The target was the S1 motif domain of small ribosomal subunit protein bS1 from Helicobacter pylori.

Target sequence: DSVIQGKVVSIKDFGVFINADGIDVLIKNEDLNPLKKDEIKIGQEITCVVVAIEKSNNKVRASVH

The binder was a nanobody, with both chains numbered sequentially from their first residue.

Starting nanobody sequence: QVQLVESGGGLVQAGGSLRLSCGASGTISRMLVMGWYRQASGKQRELVASIYSNGNLKYADSVKGRFTISRDNAKNTVYLQMNSLKPEDTAVYYCKATRRDRGGLVKYWGQGTQVTVSS

Modelled complex:
Amino acid sequence: DSVIQGKVVSIKDFGVFINADGIDVLIKNEDLNPLKKDEIKIGQEITCVVVAIEKSNNKVRASVH
Amino acid sequence: QVQLVESGGGLVQAGGSLRLSCGASGTISRMLVMGWYRQASGKQRELVASIYSNGNLKYADSVKGRFTISRDNAKNTVYLQMNSLKPEDTAVYYCKATRRDRGGLVKYWGQGTQVTVSS
């Protein structure tokens, strides 16, 4: 499914990681809008849409809107 | 390509209501998220409300309890019911939609509809 919901597990200088059903998902800084990064907290629920899945790396990237 | 057209804006007294519509020229059933943004004069565009294809909703704190977003896939339309309007809600309201394409996400914006709330 291209819409995912997960909880923030870490906040990095380049983006935010959320965990959705055991899958870590990266939301890069430019993809956090309209959320403000300095207001995001560990454990916060975020709904986002998948930008890309790199199957070779098992990496998922997403955008809030 | 999908075109989004907003309607329903206008002049209303504080405390009143308006219902905005965002009609799409194509199907919205494949949109991952649709929503409303607004831009008041001299300010940055801000999110008002979003509706995701899984049913999840997001509202700006300033509109919670007063505005309701909804979508009707059969009519290819997204609505914003705006109740208890305040002068601070005065802005141009834009519809936005995001879908996946082979190259990633494709985002569509409407042209905007003016909402003016008089005191």

Every structure and every effect on binding described here was computed by a structure prediction model's scoring of the interface; nothing was measured.

The first mutant combined N56Y in CDR2 with L105F and K107R in CDR3. It was predicted to bind worse than the starting design, which remained the parent. In the parent, binder N56 hydrogen-bonded to target Q5 and T47 and packed against T47, L105 sat against V49 and V51, and K107 hydrogen-bonded to the backbone of H65. The model could not place the mutant reliably, so its new contacts are unknown. Tyrosine and phenylalanine are both bulkier than the residues they replaced, and crowding may have contributed, but the three edits were not separated here.

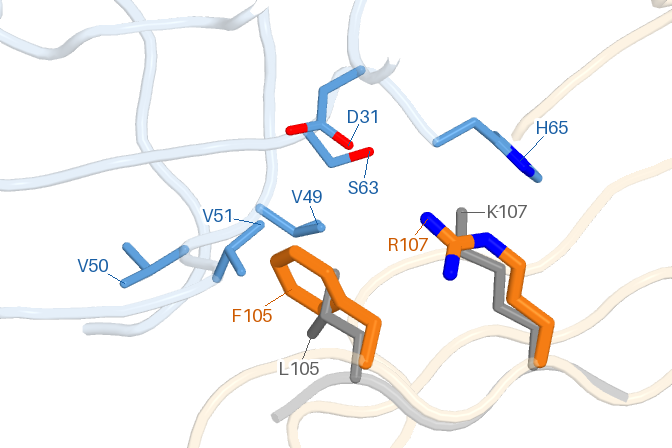
Close-up of L105F and K107R laid onto the earlier design's pose, with the old side chains in gray, the new ones in orange and target residues, including V49, V51, S63 and H65, in blue. Throughout, dashed lines are the polar contacts of just the one model drawn; the text follows the consensus of the predictions, so the two can differ.

The next mutant carried one edit, L32M, in CDR1. It ranked about level with the parent, and the parent was kept. L32 had rested on target S2, V3 and V49. M32 still reached V49 but traded S2 and V3 for D1. Methionine is also largely apolar, which probably let it stand in for leucine despite the shifted contacts.

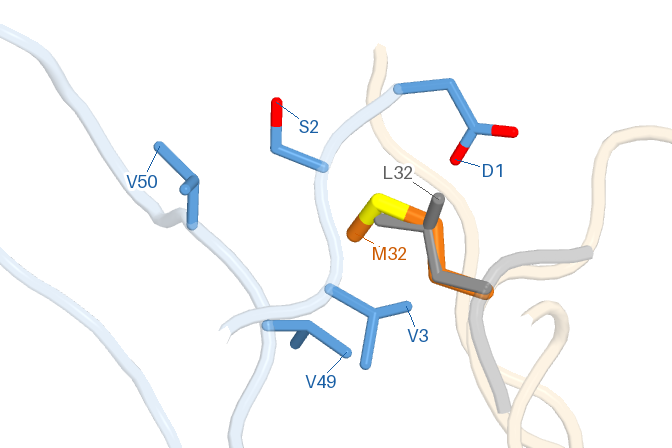
Close-up of L32M beside target residues D1, S2, V3 and V49.

R30S in CDR1 was then paired with K58L in CDR2. The pair was predicted to stabilize the complex, and this mutant became the new parent. Residue 30 had no steady contact with the target either before or after its edit. At position 58, the lysine had only grazed L35, whereas L58 packed against both P34 and L35. An apolar side chain likely suits that proline and leucine better than a charged one does. The gain came even though V33 and K96 no longer packed on H65 and S50 lost its hydrogen bond to the same residue. Since the edits arrived together, the share owed to each is unproven.

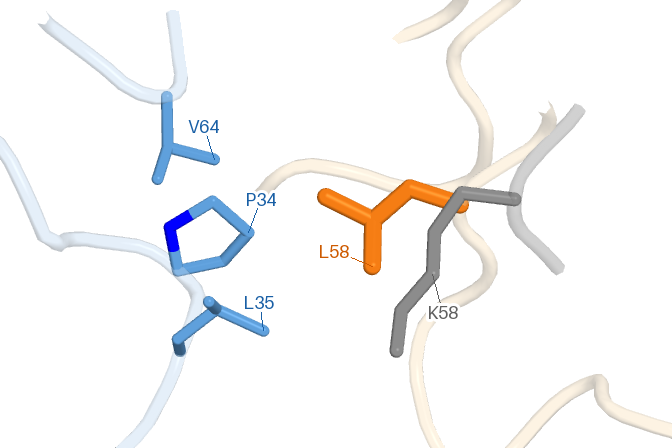
Close-up of K58L near target residues P34, L35 and V64.

With S30 and L58 in place, the following mutant tried L32G in CDR1 plus Y52F and N56S in CDR2. Computed binding went down sharply, so the parent stood. Three contact points had been altered at once: L32 against S2, V3 and V49; Y52 against V3, T47 and V49, with a hydrogen bond to the backbone of V64; and N56, bonded to Q5 and T47. No dependable placement emerged for the mutant. Glycine has no side chain to fill the space leucine had occupied, phenylalanine lacks tyrosine's hydroxyl, and serine is shorter than asparagine. Any of these losses might have mattered, and the result cannot be divided among them.

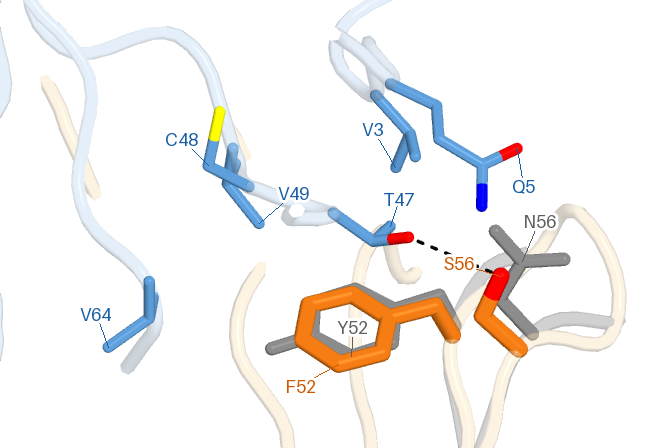
Close-up of Y52F and N56S around target residues V3, Q5, T47, V49 and V64.

K107R, in CDR3, was next tested alone. This mutant ranked higher than its parent and replaced it. In that parent, K107 had made only slight contact with target H65. R107 hydrogen-bonded to S63 and to the backbone of H65. Both side chains are positively charged, but arginine has more hydrogen-bonding groups, which probably helped it engage the two neighbors together. Elsewhere, V33 regained packing on H65 and Y37 came to rest on P34.

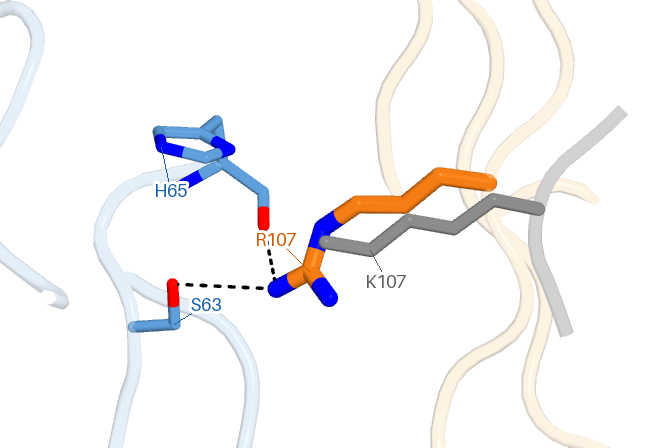
Close-up of K107R beside target residues S63 and H65.

N54V in CDR2 and T98P in CDR3 made up the next mutant. It was predicted to bind far worse, and the parent carrying R107 was retained. N54 had packed on V3, while T98 had only brushed H65. Neither replacement could be positioned with confidence. Those modest starting contacts do not account for so large a drop, and the trial does not show which edit was responsible.

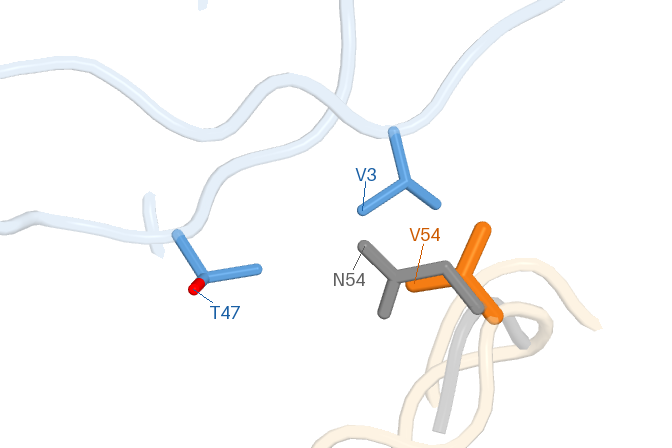
Close-up of N54V near target residues V3 and T47.

R107T then changed the arginine of CDR3 by itself. The edit was predicted to destabilize the complex severely, and R107 stayed. The parent's R107 had held S63 and the backbone of H65 through hydrogen bonds; T107 made no steady contact with the target. Threonine is much shorter and uncharged, so it was probably unable to replace that reach. V33 also lost its packing on H65, and Y37 lost P34.

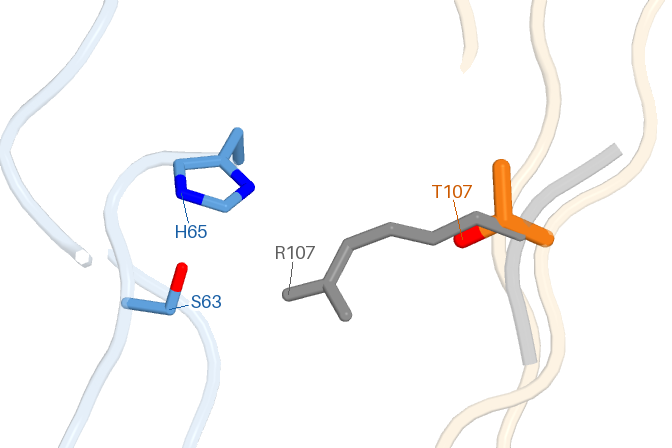
Close-up of R107T with target residues S63 and H65.

The following mutant joined L57T in CDR2 to G103Y in CDR3. It ranked about the same as the parent, which was not replaced. Neither position touched the target steadily in either version. The one recorded change was indirect, the loss of Y37's packing on P34. With no direct contact made or broken at the edited sites, a near-neutral outcome is unsurprising.

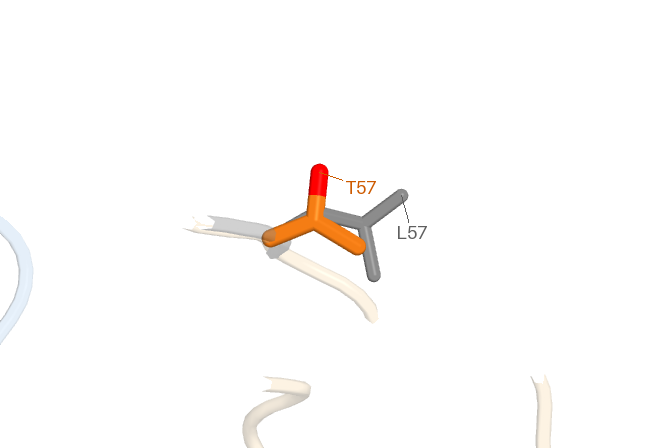
Close-up of L57T, where no target residue lies close enough to be drawn.

L32D in CDR1 and L105I in CDR3 came next. Computed binding fell a long way, and the parent was kept. D32 still lay against V3 and V49 but no longer S2. I105 kept V49 and added V51. R100 gained packing on S2 and V50 while losing its hydrogen bond to S2; Y52 lost V49, and Y37 lost P34. A negative charge is a poor match for the apolar side chains of V3 and V49, which may explain part of the fall even though contact persisted. The isoleucine edit was not tested separately, so its share is open.

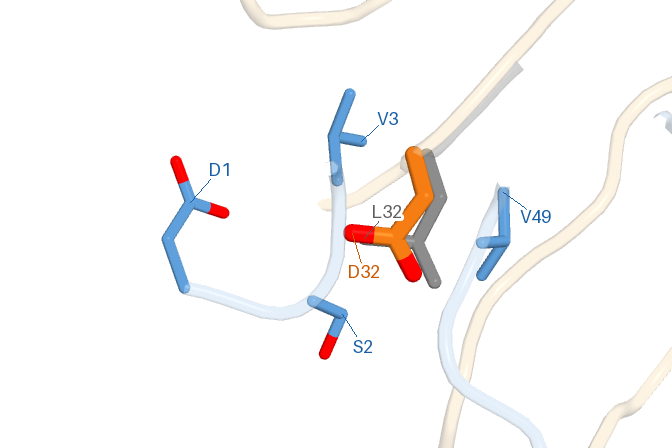
Close-up of L32D among target residues D1, S2, V3 and V49.

Another triple mutant carried N56G in CDR2 with L105F and R107K in CDR3. It ranked far lower than the parent, which remained in use. The parent had N56 bonded to Q5 and T47, L105 packed on V49, and R107 bonded to S63 and the backbone of H65. The mutant's arrangement was too uncertain to read contacts from. Glycine cannot supply asparagine's side-chain hydrogen bonds, a plausible source of loss, but phenylalanine and lysine were changed in at the same time and the blame stays shared.

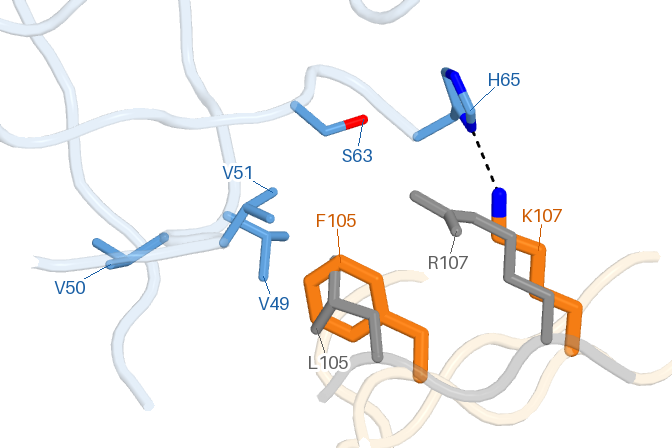
Close-up of L105F and R107K near target residues V49, V51, S63 and H65.

D101Y and G103Y placed two tyrosines in CDR3. This mutant was predicted to bind about as well as the parent, and the parent was left unchanged. Residues 101 and 103 had no steady target contacts beforehand. Afterwards Y101 still had none, and Y103 made only a marginal approach to V51. The added aromatic surface apparently found little of the target to cover.

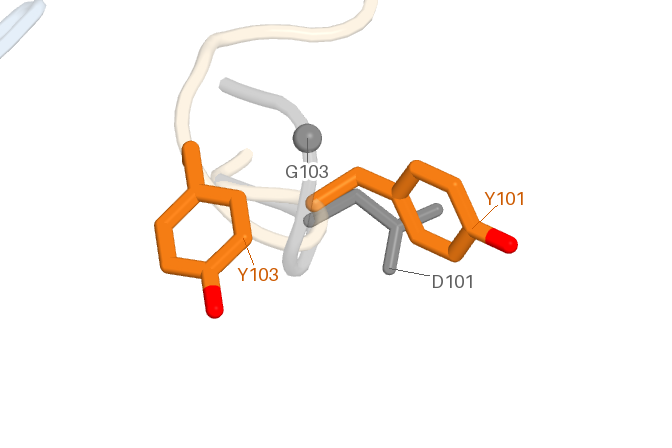
Close-up of D101Y and G103Y with the old binder laid onto the new pose, where no target residue lies close enough to be drawn.

G103Y was then tried alone. It left computed binding essentially unchanged, so G103 was kept. Like the glycine, Y103 had no steady contact with the target. R100 lost its hydrogen bond to S2, but that did not produce a clear change in rank. The tyrosine most likely remained outside the interface, where its size and aromatic ring had nothing to act on.

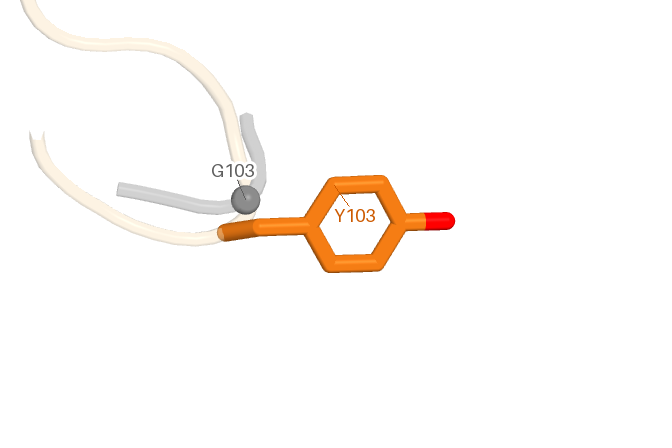
Close-up of G103Y, where no target residue lies close enough to be drawn.

Next came Y52F in CDR2 with L105V in CDR3. The mutant was predicted to bind worse, and the parent held. Y52 had packed on V3, T47 and V49 and hydrogen-bonded to the backbone of T47 and V64. F52 retained the packing and extended it to C48 and V64, but both hydrogen bonds were gone. That fits the loss of tyrosine's hydroxyl, which may have cost more than the extra packing returned. V105, smaller than leucine, packed on V51 instead of V49. L58 gained P34 and V64, while Y37 lost P34 and R107 lost its bond to S63. With two edits present, the hydroxyl's importance remains an inference.

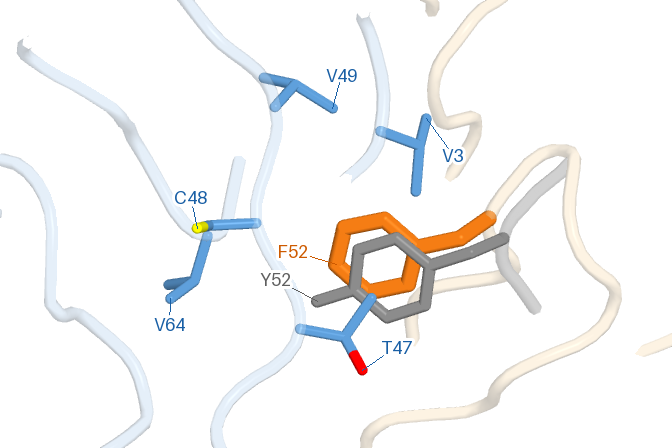
Close-up of Y52F among target residues V3, T47, C48, V49 and V64.

L57T in CDR2 was combined with R99Q and D101Y in CDR3. This mutant was predicted to stabilize the complex and became the parent. None of the three positions had a steady target contact before or after the edits. R107 gained packing on H65, but V33 lost both V49 and H65, and Y37 lost P34. R99Q removes a positive charge and D101Y a negative one, yet the contacts do not explain the gain. The improvement therefore belongs to the combination.

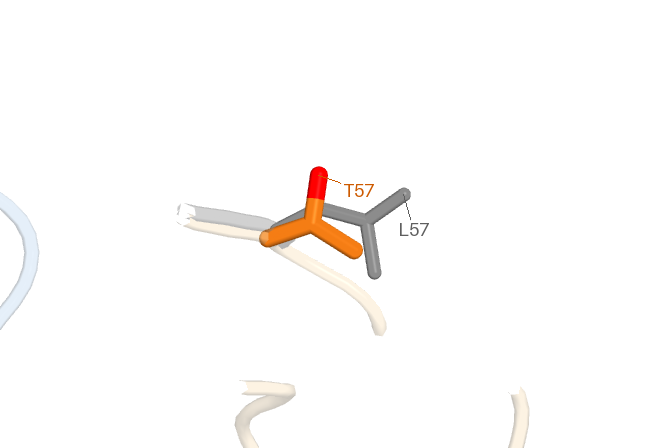
Close-up of L57T, where no target residue lies close enough to be drawn.

In this new background, R107G was tested alone. Computed binding dropped heavily, and the arginine was retained. R107 had been hydrogen-bonded to S63 and the backbone of H65 while also packing on H65. G107 kept no steady contact, as expected for a residue without a side chain. Y52 also lost C48, and R100 lost its hydrogen bond to S2. The simplest inference is that removing arginine's size and polar groups emptied this part of the interface.

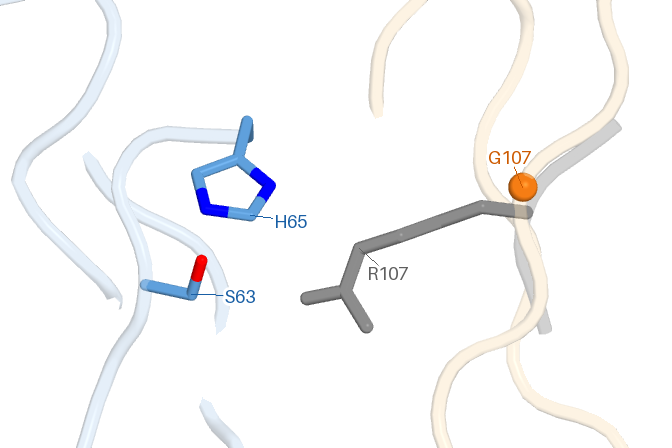
Close-up of R107G beside target residues S63 and H65.

N54Y and N56S in CDR2 were joined with R107L in CDR3. The mutant ranked far below the parent, which was kept. N54 had packed on V3, N56 had bonded to Q5 and T47, and R107 had engaged S63 and H65. The model gave no trustworthy placement for the replacements. Leucine is apolar and cannot form arginine's side-chain hydrogen bonds, a likely contributor, though the larger tyrosine and shorter serine could also have done harm.

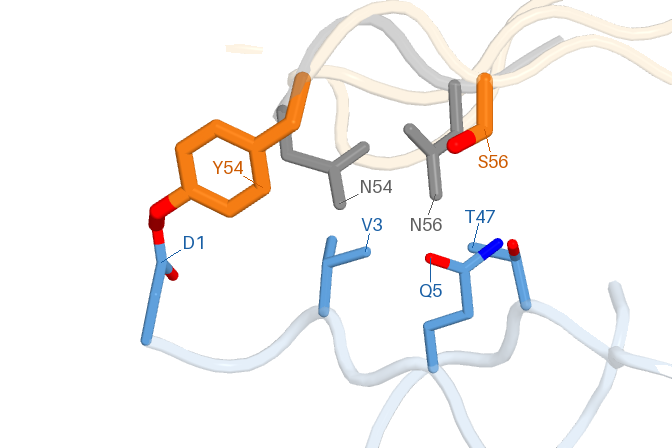
Close-up of N54Y and N56S near target residues D1, V3, Q5 and T47.

L32N returned to CDR1 as a single edit. It was predicted to destabilize the complex, and the parent's leucine stayed. L32 had packed on S2, V3 and V49; N32 kept only V49. S53 gained a hydrogen bond to D1, and R100 gained packing on V50 and a hydrogen bond to the backbone of V51 while losing its bond to S2. These additions did not rescue the rank. Asparagine's polar side chain is probably less at home beside the valines than leucine's apolar one.

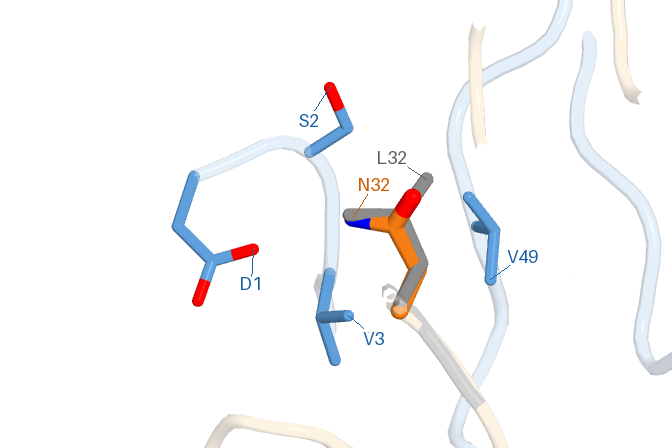
Close-up of L32N with target residues D1, S2, V3 and V49.

The last mutant changed three CDR2 residues: S53L, N54V and N56R. It was predicted to bind worse, and the parent was not displaced. L53, like S53, only skimmed V3, and V54 kept the packing on V3 that N54 had made. R56 stayed bonded to Q5 and packed on Q5 and T47, but the hydrogen bond to T47 disappeared. V33 and Y37 gained packing on H65, and Y37 a hydrogen bond to it, while R107 lost its own packing there. Arginine is larger than asparagine and charged, which may have disturbed the paired bonds to Q5 and T47, but the edits were not separated.

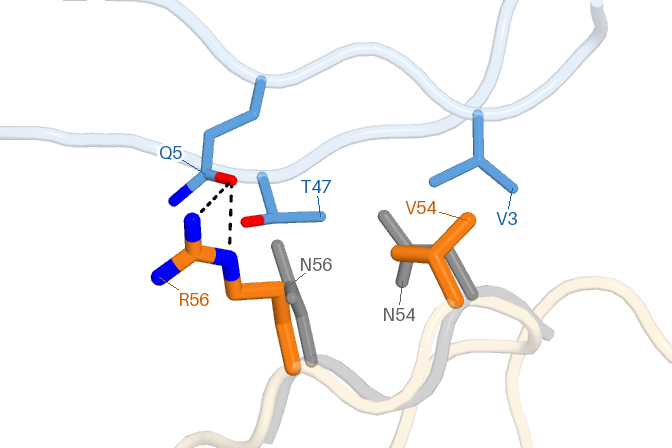
Close-up of N54V and N56R around target residues V3, Q5 and T47.

The best design overall was the mutant that added L57T, R99Q and D101Y to the earlier R30S, K58L and K107R. It ranked far higher than the starting nanobody, and its predicted interface was confident.

Final nanobody sequence: QVQLVESGGGLVQAGGSLRLSCGASGTISSMLVMGWYRQASGKQRELVASIYSNGNTLYADSVKGRFTISRDNAKNTVYLQMNSLKPEDTAVYYCKATQRYRGGLVRYWGQGTQVTVSS

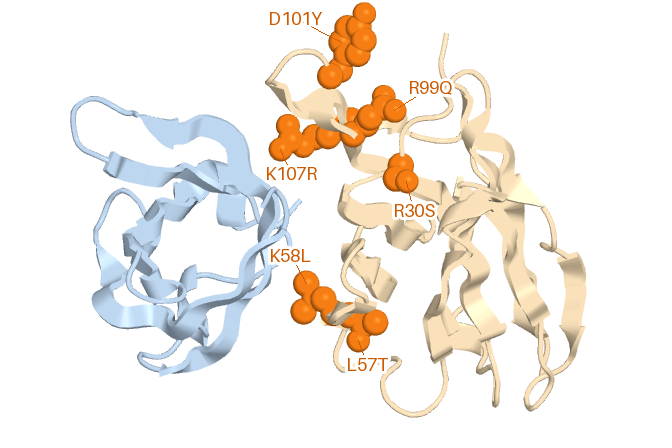
The whole final complex, with the target in pale blue, the binder in pale orange and the side chains that differ from the start shown as orange spheres.

Taken together, the predictions favor a binder that covers the target's valine-rich strands with apolar side chains and secures the edges with hydrogen bonds. Position 107 gave the clearest lesson: arginine, reaching S63 and H65, was favored over lysine in a single-edit comparison, and threonine or glycine alone was heavily penalized. Leucine also failed there, though alongside other edits.

At position 32, the predictions favor an uncharged, apolar side chain against S2, V3 and V49. Leucine and methionine were nearly equivalent, and asparagine alone was worse. Aspartate and glycine appeared in much worse mutants, but never alone.

In CDR2, Y52 is worth keeping for both its packing and its hydrogen bonds to the backbone of T47 and V64; phenylalanine appeared only in losing combinations. N56 is best left as asparagine to bond with Q5 and T47, since mutants with tyrosine, serine, glycine or arginine there all lost ground. N54, packed on V3, also had no successful replacement. These three cautions rest on combined edits. Leucine at 58 appears suited to P34 and L35, with the reservation that it arrived together with R30S.

L105 should likewise be changed cautiously: phenylalanine, isoleucine and valine all appeared in mutants that ranked lower, but none was isolated. T98P also belonged to a failed pair and has no support here. Tyrosine at 103 brought no clear benefit, alone or in company. Finally, the joint gain from L57T, R99Q and D101Y shows that residues without steady target contacts can still affect predicted binding, but it does not reveal which of them mattered or why.